# A nanobody at the surface of glutathione transferase

The starting design is a nanobody whose three binding loops, CDR1 to CDR3, rest against a helix of glutathione transferase and the neighbouring strands and loops.

Target sequence: MITLHHLQQSRSIRILWALEELGLDYQIQYYKRLPTFAAPPELKNIHPLGKAPILTDADLVIAESAVILEYLQATYDLKNKFKPSDSADSLQYSYWMHYAEGSLMPLLVFSLVMNNVPKHVPFLIRPMAKQIVNGVKGGFIQPRLTDHIAFLENYLKHHDYFAGEFSFADIQMSFPLMALQERVKGQYPQLQKYIARIQQRPAYQKAKLKNDALK

Starting design: EVQVVESGGGLVQPGGSLRLSCAASGFDFDSVIISMGWYRQAPGNQHERVAIILRKFALPYPDSVKGRFTISRDNAKNTGYLQMNSLKSEDTAVYYCATRLLNESGKTYEYWGQGTQVTVSS

Folding the sequences together gives this model.
């Protein structure tokens, strides 16, 4: 029996989507975030780092979204619908599977952490903390995000999906791209078109409905 | 009716080799074997996972058998194999094959054989 340990408002939505694309029978163990927005400690009973997603399948406990996606593809994607077959697209598939969490997500997480710094300093130094935050965001984070957006916009101008046809690389990339769209104002029409395209997939819509129905 | 049958067990001297086979039969033609695994149980102990092979690759082996045992499968014959080399007395156990099938509705089923005895003794 496949069980997805699914955390509220987290990366684990991608695994729910992948399970729907594969048409598998599975269970969802749902975890709500604490009032502090932290993951609940019960996740450490499943994996020592206590971070979602976690997939259990028989006696296997599998963490890391890319590893879970590759496991599901290798085990259950009997017709290889979600991994490219040719050499060039396979290299792109591997690149984007790593880029999502290795290159793009760290900048987004760093930005989120920096936005919360003023809330965690004493009241009297909050104006100074905000000045430091603005300096880091303007001098380090934003220039790198701008480069990433330009890179992604140009790539998606010439490609409908990240590795040829739709694959699990698109599922892996979906979370940082949707997070980016929510946080960054501006015109990025290729990202917007791409996100709208992948959201039209019936399996995505089913996964979203199941997620939204969780209490 | 699904059947899983192990074979190839027996008595062997330390340092010897055995090859176990696991044959699966009696399942619907539209079901697929997605994994085959070997487990062993010595008297007074719990089952120990020895090896698992998925459709495309084997999972990492436990340290107790790594480098000595190799799992493989022949999908055309629905048969899995465990090659056991450099056998030690502590490898003495009943060896069980477990197979997992996936049907068209996305449901999985697990089937176990009755076990085959492996004895490593002078």
């Amino acid at each position: 029996m496949i069980t997805l340990h699914h955390l509220q408002q987290s990366r684990s939505i991608r695994i729910l989507w992948a399970l729907e694309e594969l048409g598998l029978d599975y269970q969802i163990q749902y975890y709500k975030r604490l009032p502090t927005f932290a993951a609940p400690p019960e996740l450490k009973n499943i994996h020592p780092l206590g971070k979602a997603p976690i997939l259990t399948d028989a006696d296997l406990v599998i963490a890391e979204s890319a590893v879970i996606l590759e496991y599901l593809q290798a085990t259950y994607d009997l017709k290889n619908k979600f991994k490219p077959s040719d050499s060039a697209d396979s290299l792109q598939y591997s690149y984007w599977m790593h880029y999502a969490e290795g290159s793009l997500m760290p900048l987004l997480v760093f930005s989120l952490v920096m936005n919360n710094v003023p809330k965690h300093v004493p009241f009297l130094i909050r104006p100074m903390a905000k000045q430091i935050v603005n300096g880091v965001k303007g001098g380090f984070i934003q220039p790198r995000l701008t480069d990433h957006i330009a890179f992604l916009e140009n790539y998606l101008k010439h490609h409908d999906y990240f590795a040829g046809e739709f694959s699990f690389a698109d599922i892996q990339m979906s979370f940082p791209l949707m997070a980016l769209q929510e946080r960054v104002k501006g015109q990025y029409p290729q990202l917007q078109k791409y996100i709208a395209r992948i959201q039209q997939r019936p399996a995505y819509q089913k996964a979203k409905l199941k997620n939204d129905a969780l209490k | 009716e699904v059947q899983v049958v192990e074979s190839g067990g027996g008595l062997v001297q330390p340092g010897g080799s055995l090859r176990l086979s696991c044959a699966a039969s009696g399942f619907d033609f539209d079901s697929v074997i997605i994994s085959m695994g070997w487990y062993r149980q010595a008297p007074g102990n719990q089952h120990e996972r020895v090896a698992i092979i998925l459709r495309k690759f084997a999972l990492p082996y436990p340290d107790s058998v790594k480098g000595r045992f190799t799992i493989s499968r022949d999908n055309a014959k629905n048969t899995g194999y465990l090659q056991m080399n450099s056998l030690k007395s502590e490898d003495t156990a009943v060896y069980y094959c477990a197979t997992r099938l996936l049907n068209e509705s996305g449901k999985t089923y697990e089937y176990w054989g009755q076990g085959t005895q492996v004895t490593v003794s002078s």

Numbering is sequential along each chain and follows no antibody scheme. In CDR1, Val32 lies against target Leu78, and Ile34 against target Thr75 and Tyr76. CDR2 covers target Tyr71 and Ala74 on the helix and Leu60 on a strand. In CDR3, Arg100 pairs with target Asp57, Leu102 meets target Tyr76 and Leu78, and Gly106 shares a backbone hydrogen bond with target Asp25.

However plausible, all structures and binding effects here are computed, not measured. Each round alters the parent sequence, meaning the best design so far, and is compared with it.

## The loops around the helix

The first round introduces P60I+R100K+N103S+T108I, and predicted affinity falls sharply. In the parent, Arg100 forms a salt bridge with target Asp57 and a hydrogen bond with target Tyr76, while the other replaced residues make little or no contact. The variant cannot be placed reliably on the target, and no single substitution can be blamed.

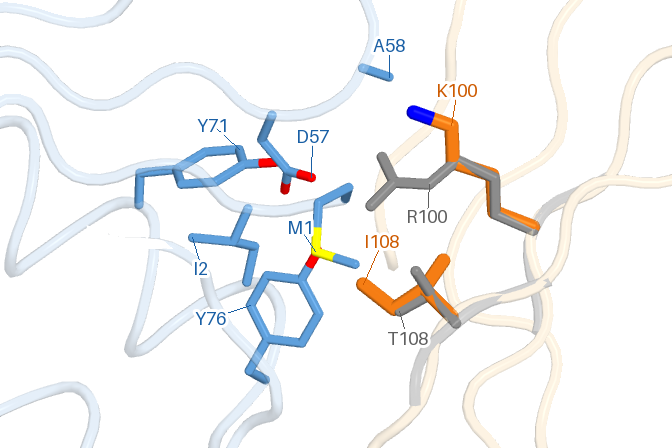
R100K and T108I laid onto the parent's pose, with old side chains gray, new ones orange, and target residues, including Met1, Asp57 and Tyr76, blue. The close-ups each come from a single predicted structure, whose polar contacts are dashed; the text follows the consensus of the predictions, so the two can differ.

Round two, V32G+I34V+L54Y+K56S, is predicted to strengthen binding. The smaller CDR1 residues loosen their contact with target Leu78 and Thr75, and Ser56 gives up the lysine's hydrogen bond to target Asn80. Position 54 shifts from target Tyr71 to target Leu60, and binder Phe57 gains contact with both. Better aromatic packing may outweigh the losses, though the contributions cannot be separated. This variant becomes the parent sequence.

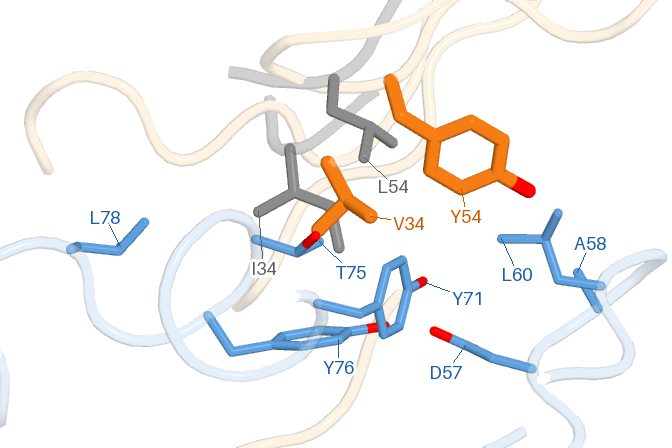
L54Y and I34V beside target Leu60, Tyr71, Thr75 and Tyr76.

With Y54F in round three, predicted binding is reduced. The ring still meets target Leu60 without its hydroxyl, but binder Phe57 loses contact with that leucine. Poorer cover of this nonpolar side chain may account for the decline, and Tyr54 stays.

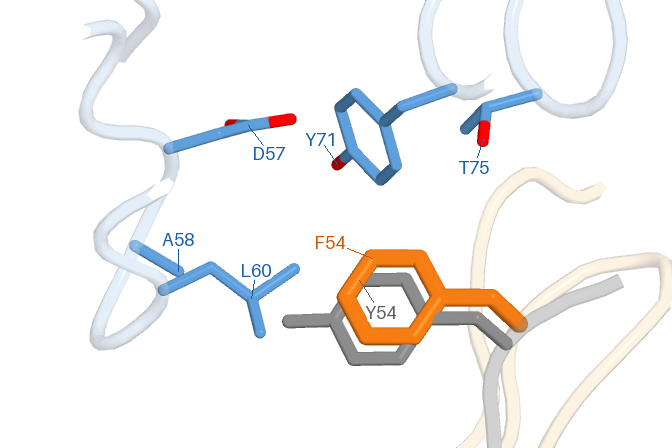
Y54F near target Asp57, Leu60, Tyr71 and Thr75.

Round four makes P60L in CDR2 and outperforms the parent in silico. Neither proline nor leucine holds a steady contact here. Binder Arg55 gains packing against target Ala74, while binder Leu59 leaves target Leu60. Removing proline's backbone constraint may let the loop settle differently, but the contacts offer no clear explanation. P60L is carried forward.

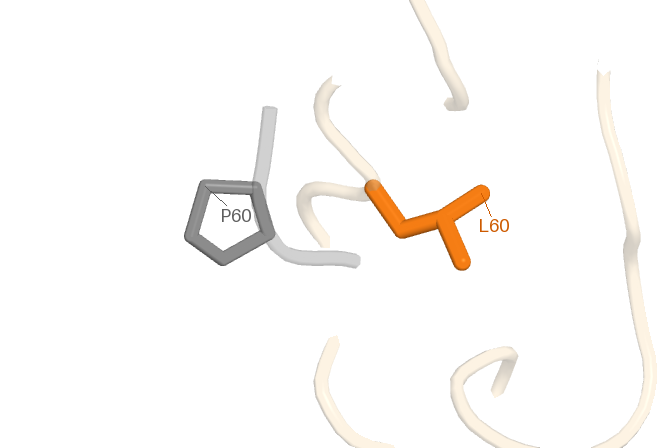
P60L on the binder, with no target residue near enough to draw.

In round five, V34D+Y54L is predicted to weaken binding greatly. The parent's Val34 now rests on target Thr75 and Tyr76, and its Tyr54 on target Leu60, whereas the variant has no dependable binding arrangement. Burying a carboxylate against the helix could be costly, as could losing the aromatic ring, and this round does not distinguish the two.

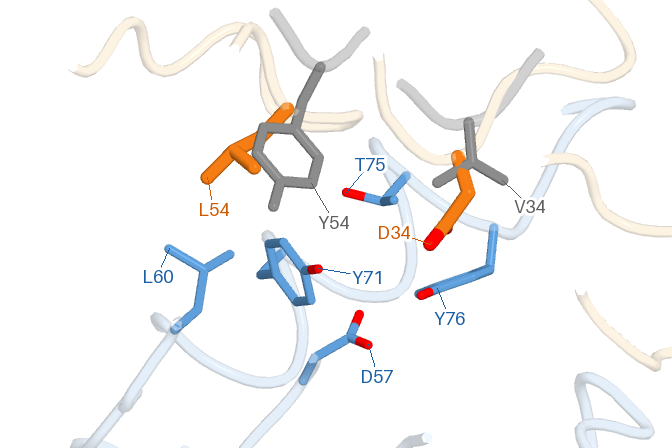
V34D and Y54L overlaid on the parent's pose, near target Leu60, Thr75 and Tyr76.

Round six combines S35A+Y54F, and predicted affinity rises. Where Tyr54 met only target Leu60, Phe54 also reaches target Asp57, Tyr71 and Thr75, spanning strand and helix. Binder Ser56 now lies against target Ala74 and hydrogen-bonds to Thr75, and binder Leu60 meets target Asp59. In exchange, the binder loses the Gly106 hydrogen bond and the packing of Arg55 on target Ala74 and Phe57 on target Tyr71.

Binder position 35 has no steady contact before or after. Since Y54F alone underperformed earlier, the phenyl ring probably depends on its surroundings, perhaps on Ala35, the leucine introduced at 60, or both. Both substitutions enter the parent sequence.

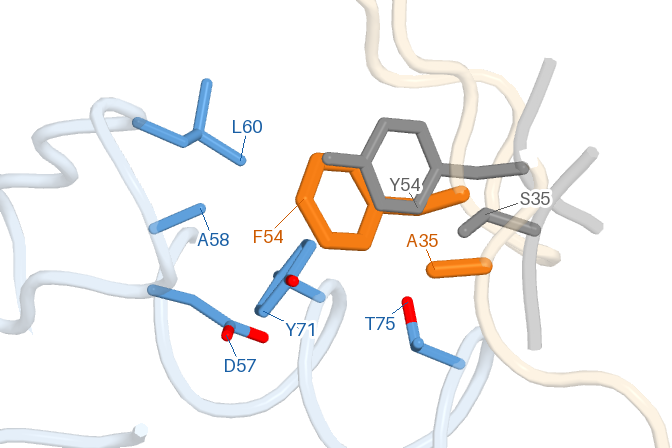
S35A and Y54F, shown with target Asp57, Leu60, Tyr71 and Thr75.

## The surface from target Leu78 to Leu60

Round seven, S31G in CDR1, underperforms by a wide margin in silico. Serine and glycine both merely graze target Leu78, and binder Gly106 regains its hydrogen bond to target Asp25. The contacts do not explain the drop, although glycine might make the loop costlier to order.

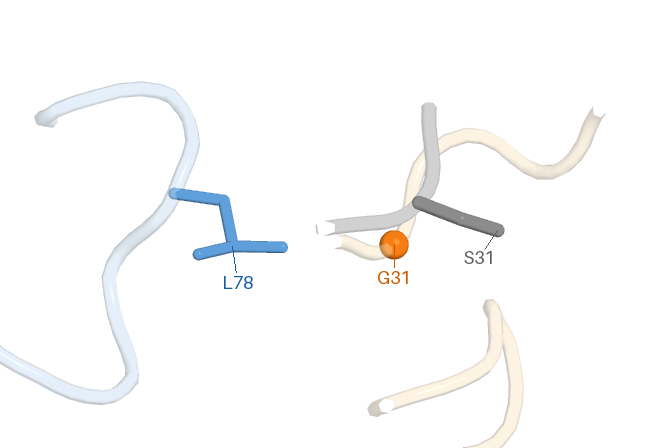
S31G next to target Leu78.

A58P follows in round eight, and predicted binding is greatly reduced. The binder's alanine contacts target Tyr71; proline keeps that contact and adds target Leu60, and the Gly106 bond returns. Proline may strain the CDR2 backbone or crowd the site by more than the added packing repays.

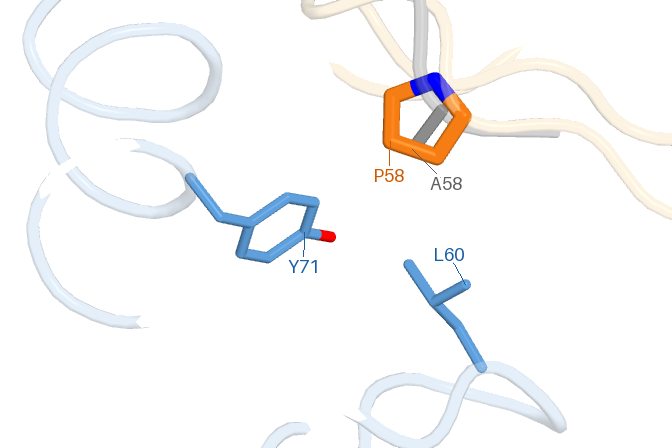
A58P with target Leu60 and Tyr71.

Round nine, F29P+F54Y+A58I+R100F, is predicted to weaken binding. Tyr54 retains only target Leu60 among the phenylalanine's partners, Phe100 loses the arginine's polar contacts, and binder Leu60 leaves target Asp59. Pro29, like Phe29, has no steady contact. Ile58 adds target Leu60, and binder Arg55 and Gly106 gain hydrogen bonds to the target backbone. The narrower reach at 54 is one plausible cause, but it is not isolated.

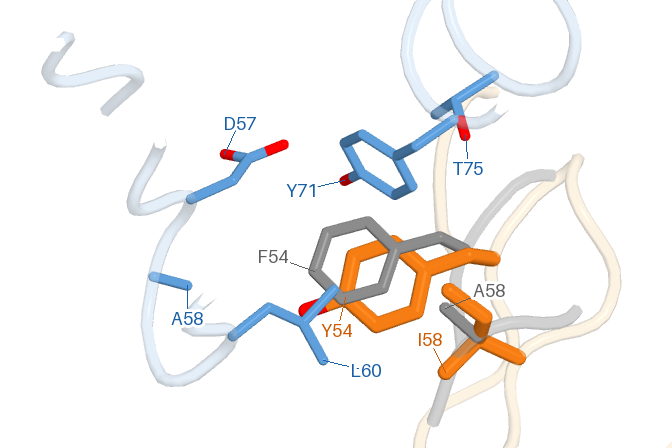
F54Y and A58I near target Asp57, Leu60, Tyr71 and Thr75.

## CDR2 along the helix

In round ten, R55H makes predicted affinity fall steeply. Arg55 hydrogen-bonds to the backbone of target Ala74 and stretches across Thr75 and Leu78, whereas histidine only rests against Ala74. Binder Ser56 also loses its helix contacts and Phe54 loses target Asp57, though the Gly106 bond reappears. A long, positive side chain suits the exposed carbonyls at a helix's C-terminal end, and here it seems to hold its neighbours in place too.

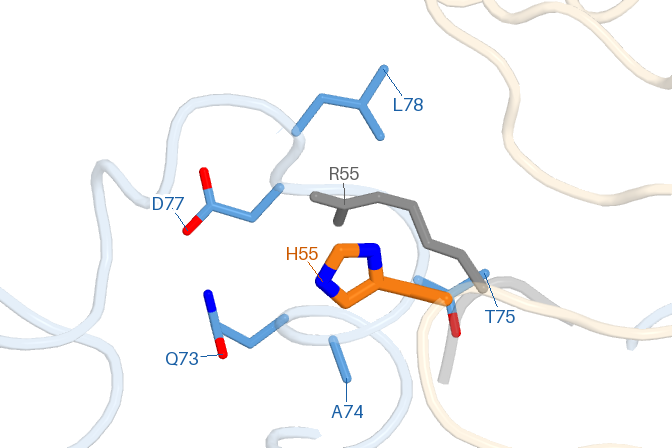
R55H beside target Ala74, Thr75 and Leu78.

Round eleven pairs F54R+S56L and strongly underperforms in silico. A charged group replaces the ring lying between target Leu60 and Tyr71, and a bulky hydrocarbon replaces the serine bonded to target Thr75. Either could disrupt the fit, but no trustworthy complex emerges to show how.

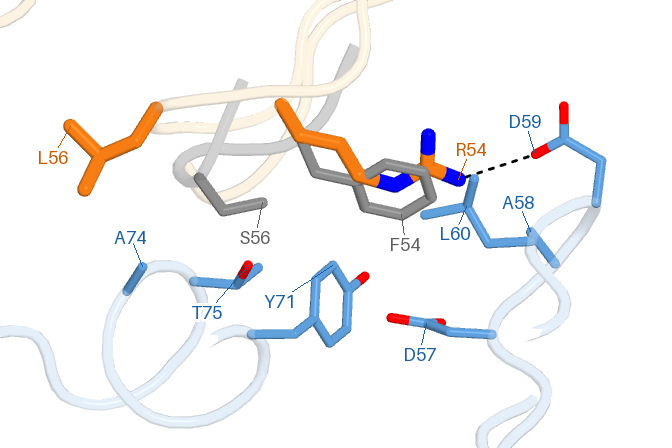
F54R and S56L with target Leu60, Tyr71, Ala74 and Thr75.

With S56I alone in round twelve, predicted binding is much reduced. Isoleucine contacts target Tyr71, Ala74 and Thr75 but cannot supply the serine's hydrogen bond. Binder Phe54 loses target Tyr71 and Thr75, and binder Leu102 loses target Leu24. The branched side chain appears to take helix surface at the ring's expense.

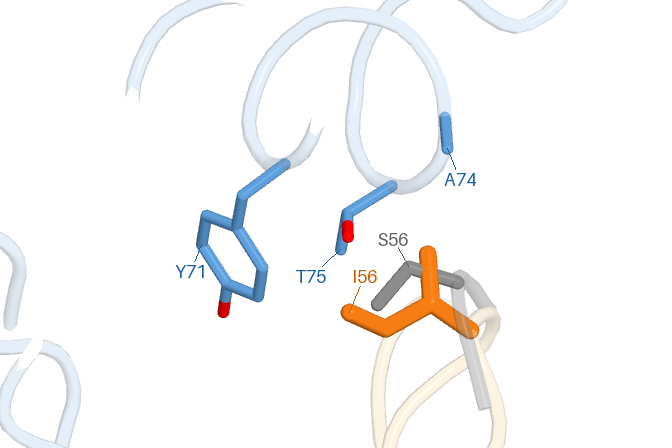
S56I against target Tyr71, Ala74 and Thr75.

Round thirteen, F54L, is predicted to weaken binding severely. Phenylalanine bridged the target's strand and helix, and with leucine no reliable pose is found. Hydrophobicity alone seems insufficient. The starting design did dock with Leu54, so the reliance on a broad, flat ring may have developed as the surrounding residues changed.

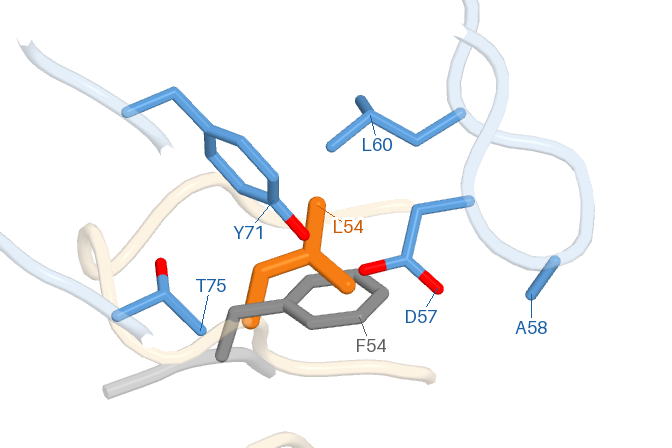
F54L superimposed on the parent's pose, with target Asp57, Leu60, Tyr71 and Thr75.

## CDR3, CDR1 and the flanks of CDR2

Round fourteen brings R100T, and predicted binding is essentially unchanged. Threonine loses the salt bridge to target Asp57 and the hydrogen bond to target Tyr76, with no lasting contact in their place. Those polar bonds may only just repay the cost of stripping water from the partners. The parent sequence keeps Arg100.

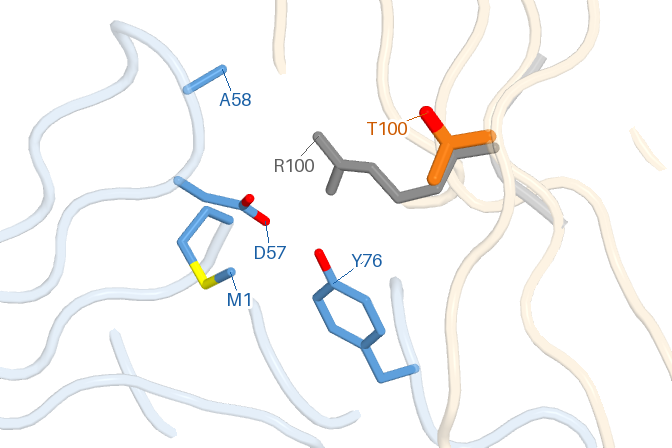
R100T near target Asp57 and Tyr76.

In round fifteen, F29E+G32A+S56A+A58I, predicted affinity falls heavily. Ala32 packs more closely on target Leu78 and Ile58 adds target Leu60, while position 29 remains without a steady partner. Ala56 loses the hydrogen bond to target Thr75 and only brushes the helix. Binder Phe54 also loses Thr75, and binder Leu102 loses target Leu24. As with S56I, the missing hydroxyl is a suspect, though the other substitutions may contribute.

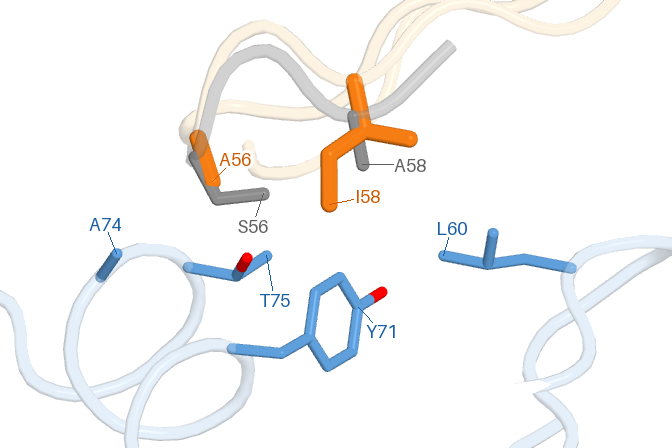
S56A and A58I beside target Leu60, Tyr71, Ala74 and Thr75.

Round sixteen, D28S in CDR1, underperforms the parent in silico. Neither aspartate nor serine engages the target consistently, so the contacts leave this result unexplained.

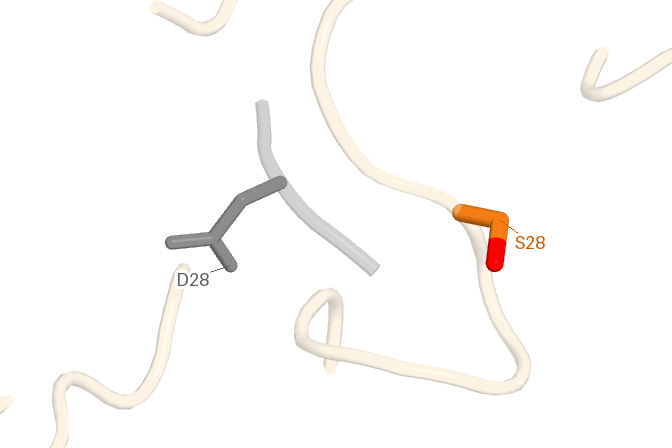
D28S, with the parent laid onto the variant's pose and no target residue close enough to draw.

## What the target asks of a binder

The best design overall comes from round six. It carries V32G+I34V+S35A+L54F+K56S+P60L, has a confidently modelled interface, and far outperforms the starting design in silico.

Final design: EVQVVESGGGLVQPGGSLRLSCAASGFDFDSGIVAMGWYRQAPGNQHERVAIIFRSFALLYPDSVKGRFTISRDNAKNTGYLQMNSLKSEDTAVYYCATRLLNESGKTYEYWGQGTQVTVSS

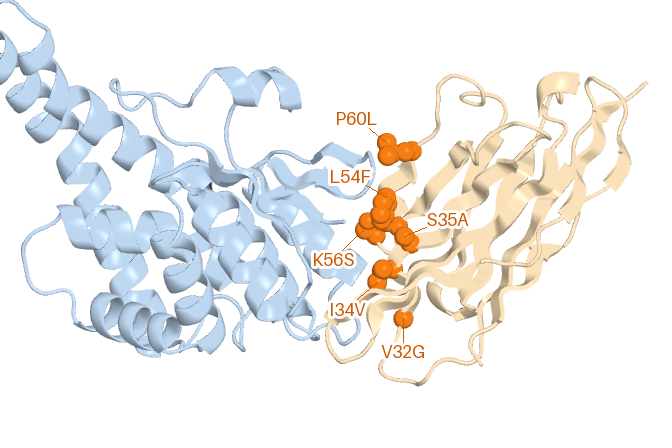
The whole final complex, with the target pale blue, the binder pale orange, and side chains that differ from the start as orange spheres.

The predictions favor an interface carried by CDR2. In this design, that means a phenyl ring at 54 between target Leu60 and the helix, an arginine at 55 reaching the backbone of target Ala74, and a small hydroxyl-bearing residue at 56 for target Thr75. Nonpolar Val34 and Leu102 on the binder cover the area around target Tyr76. Binder Ala35 and Leu60 accompany the favorable placement of Phe54 and are best kept with it. Binder Asp30, Arg49 and Arg100 form salt bridges with target Lys79, Asp59 and Asp57, respectively; only the last is tested, and it appears dispensable.

The predictions disfavor leucine at 54 in this setting, histidine at 55, bulk at 56, proline at 58, glycine at 31 and, less strongly, serine at 28. Charge at 34 or 54 also looks unfavorable, although it is tried only in combinations. Above all, they favor preserving the joint fit of binder residues 54 to 56 over adding contacts around them.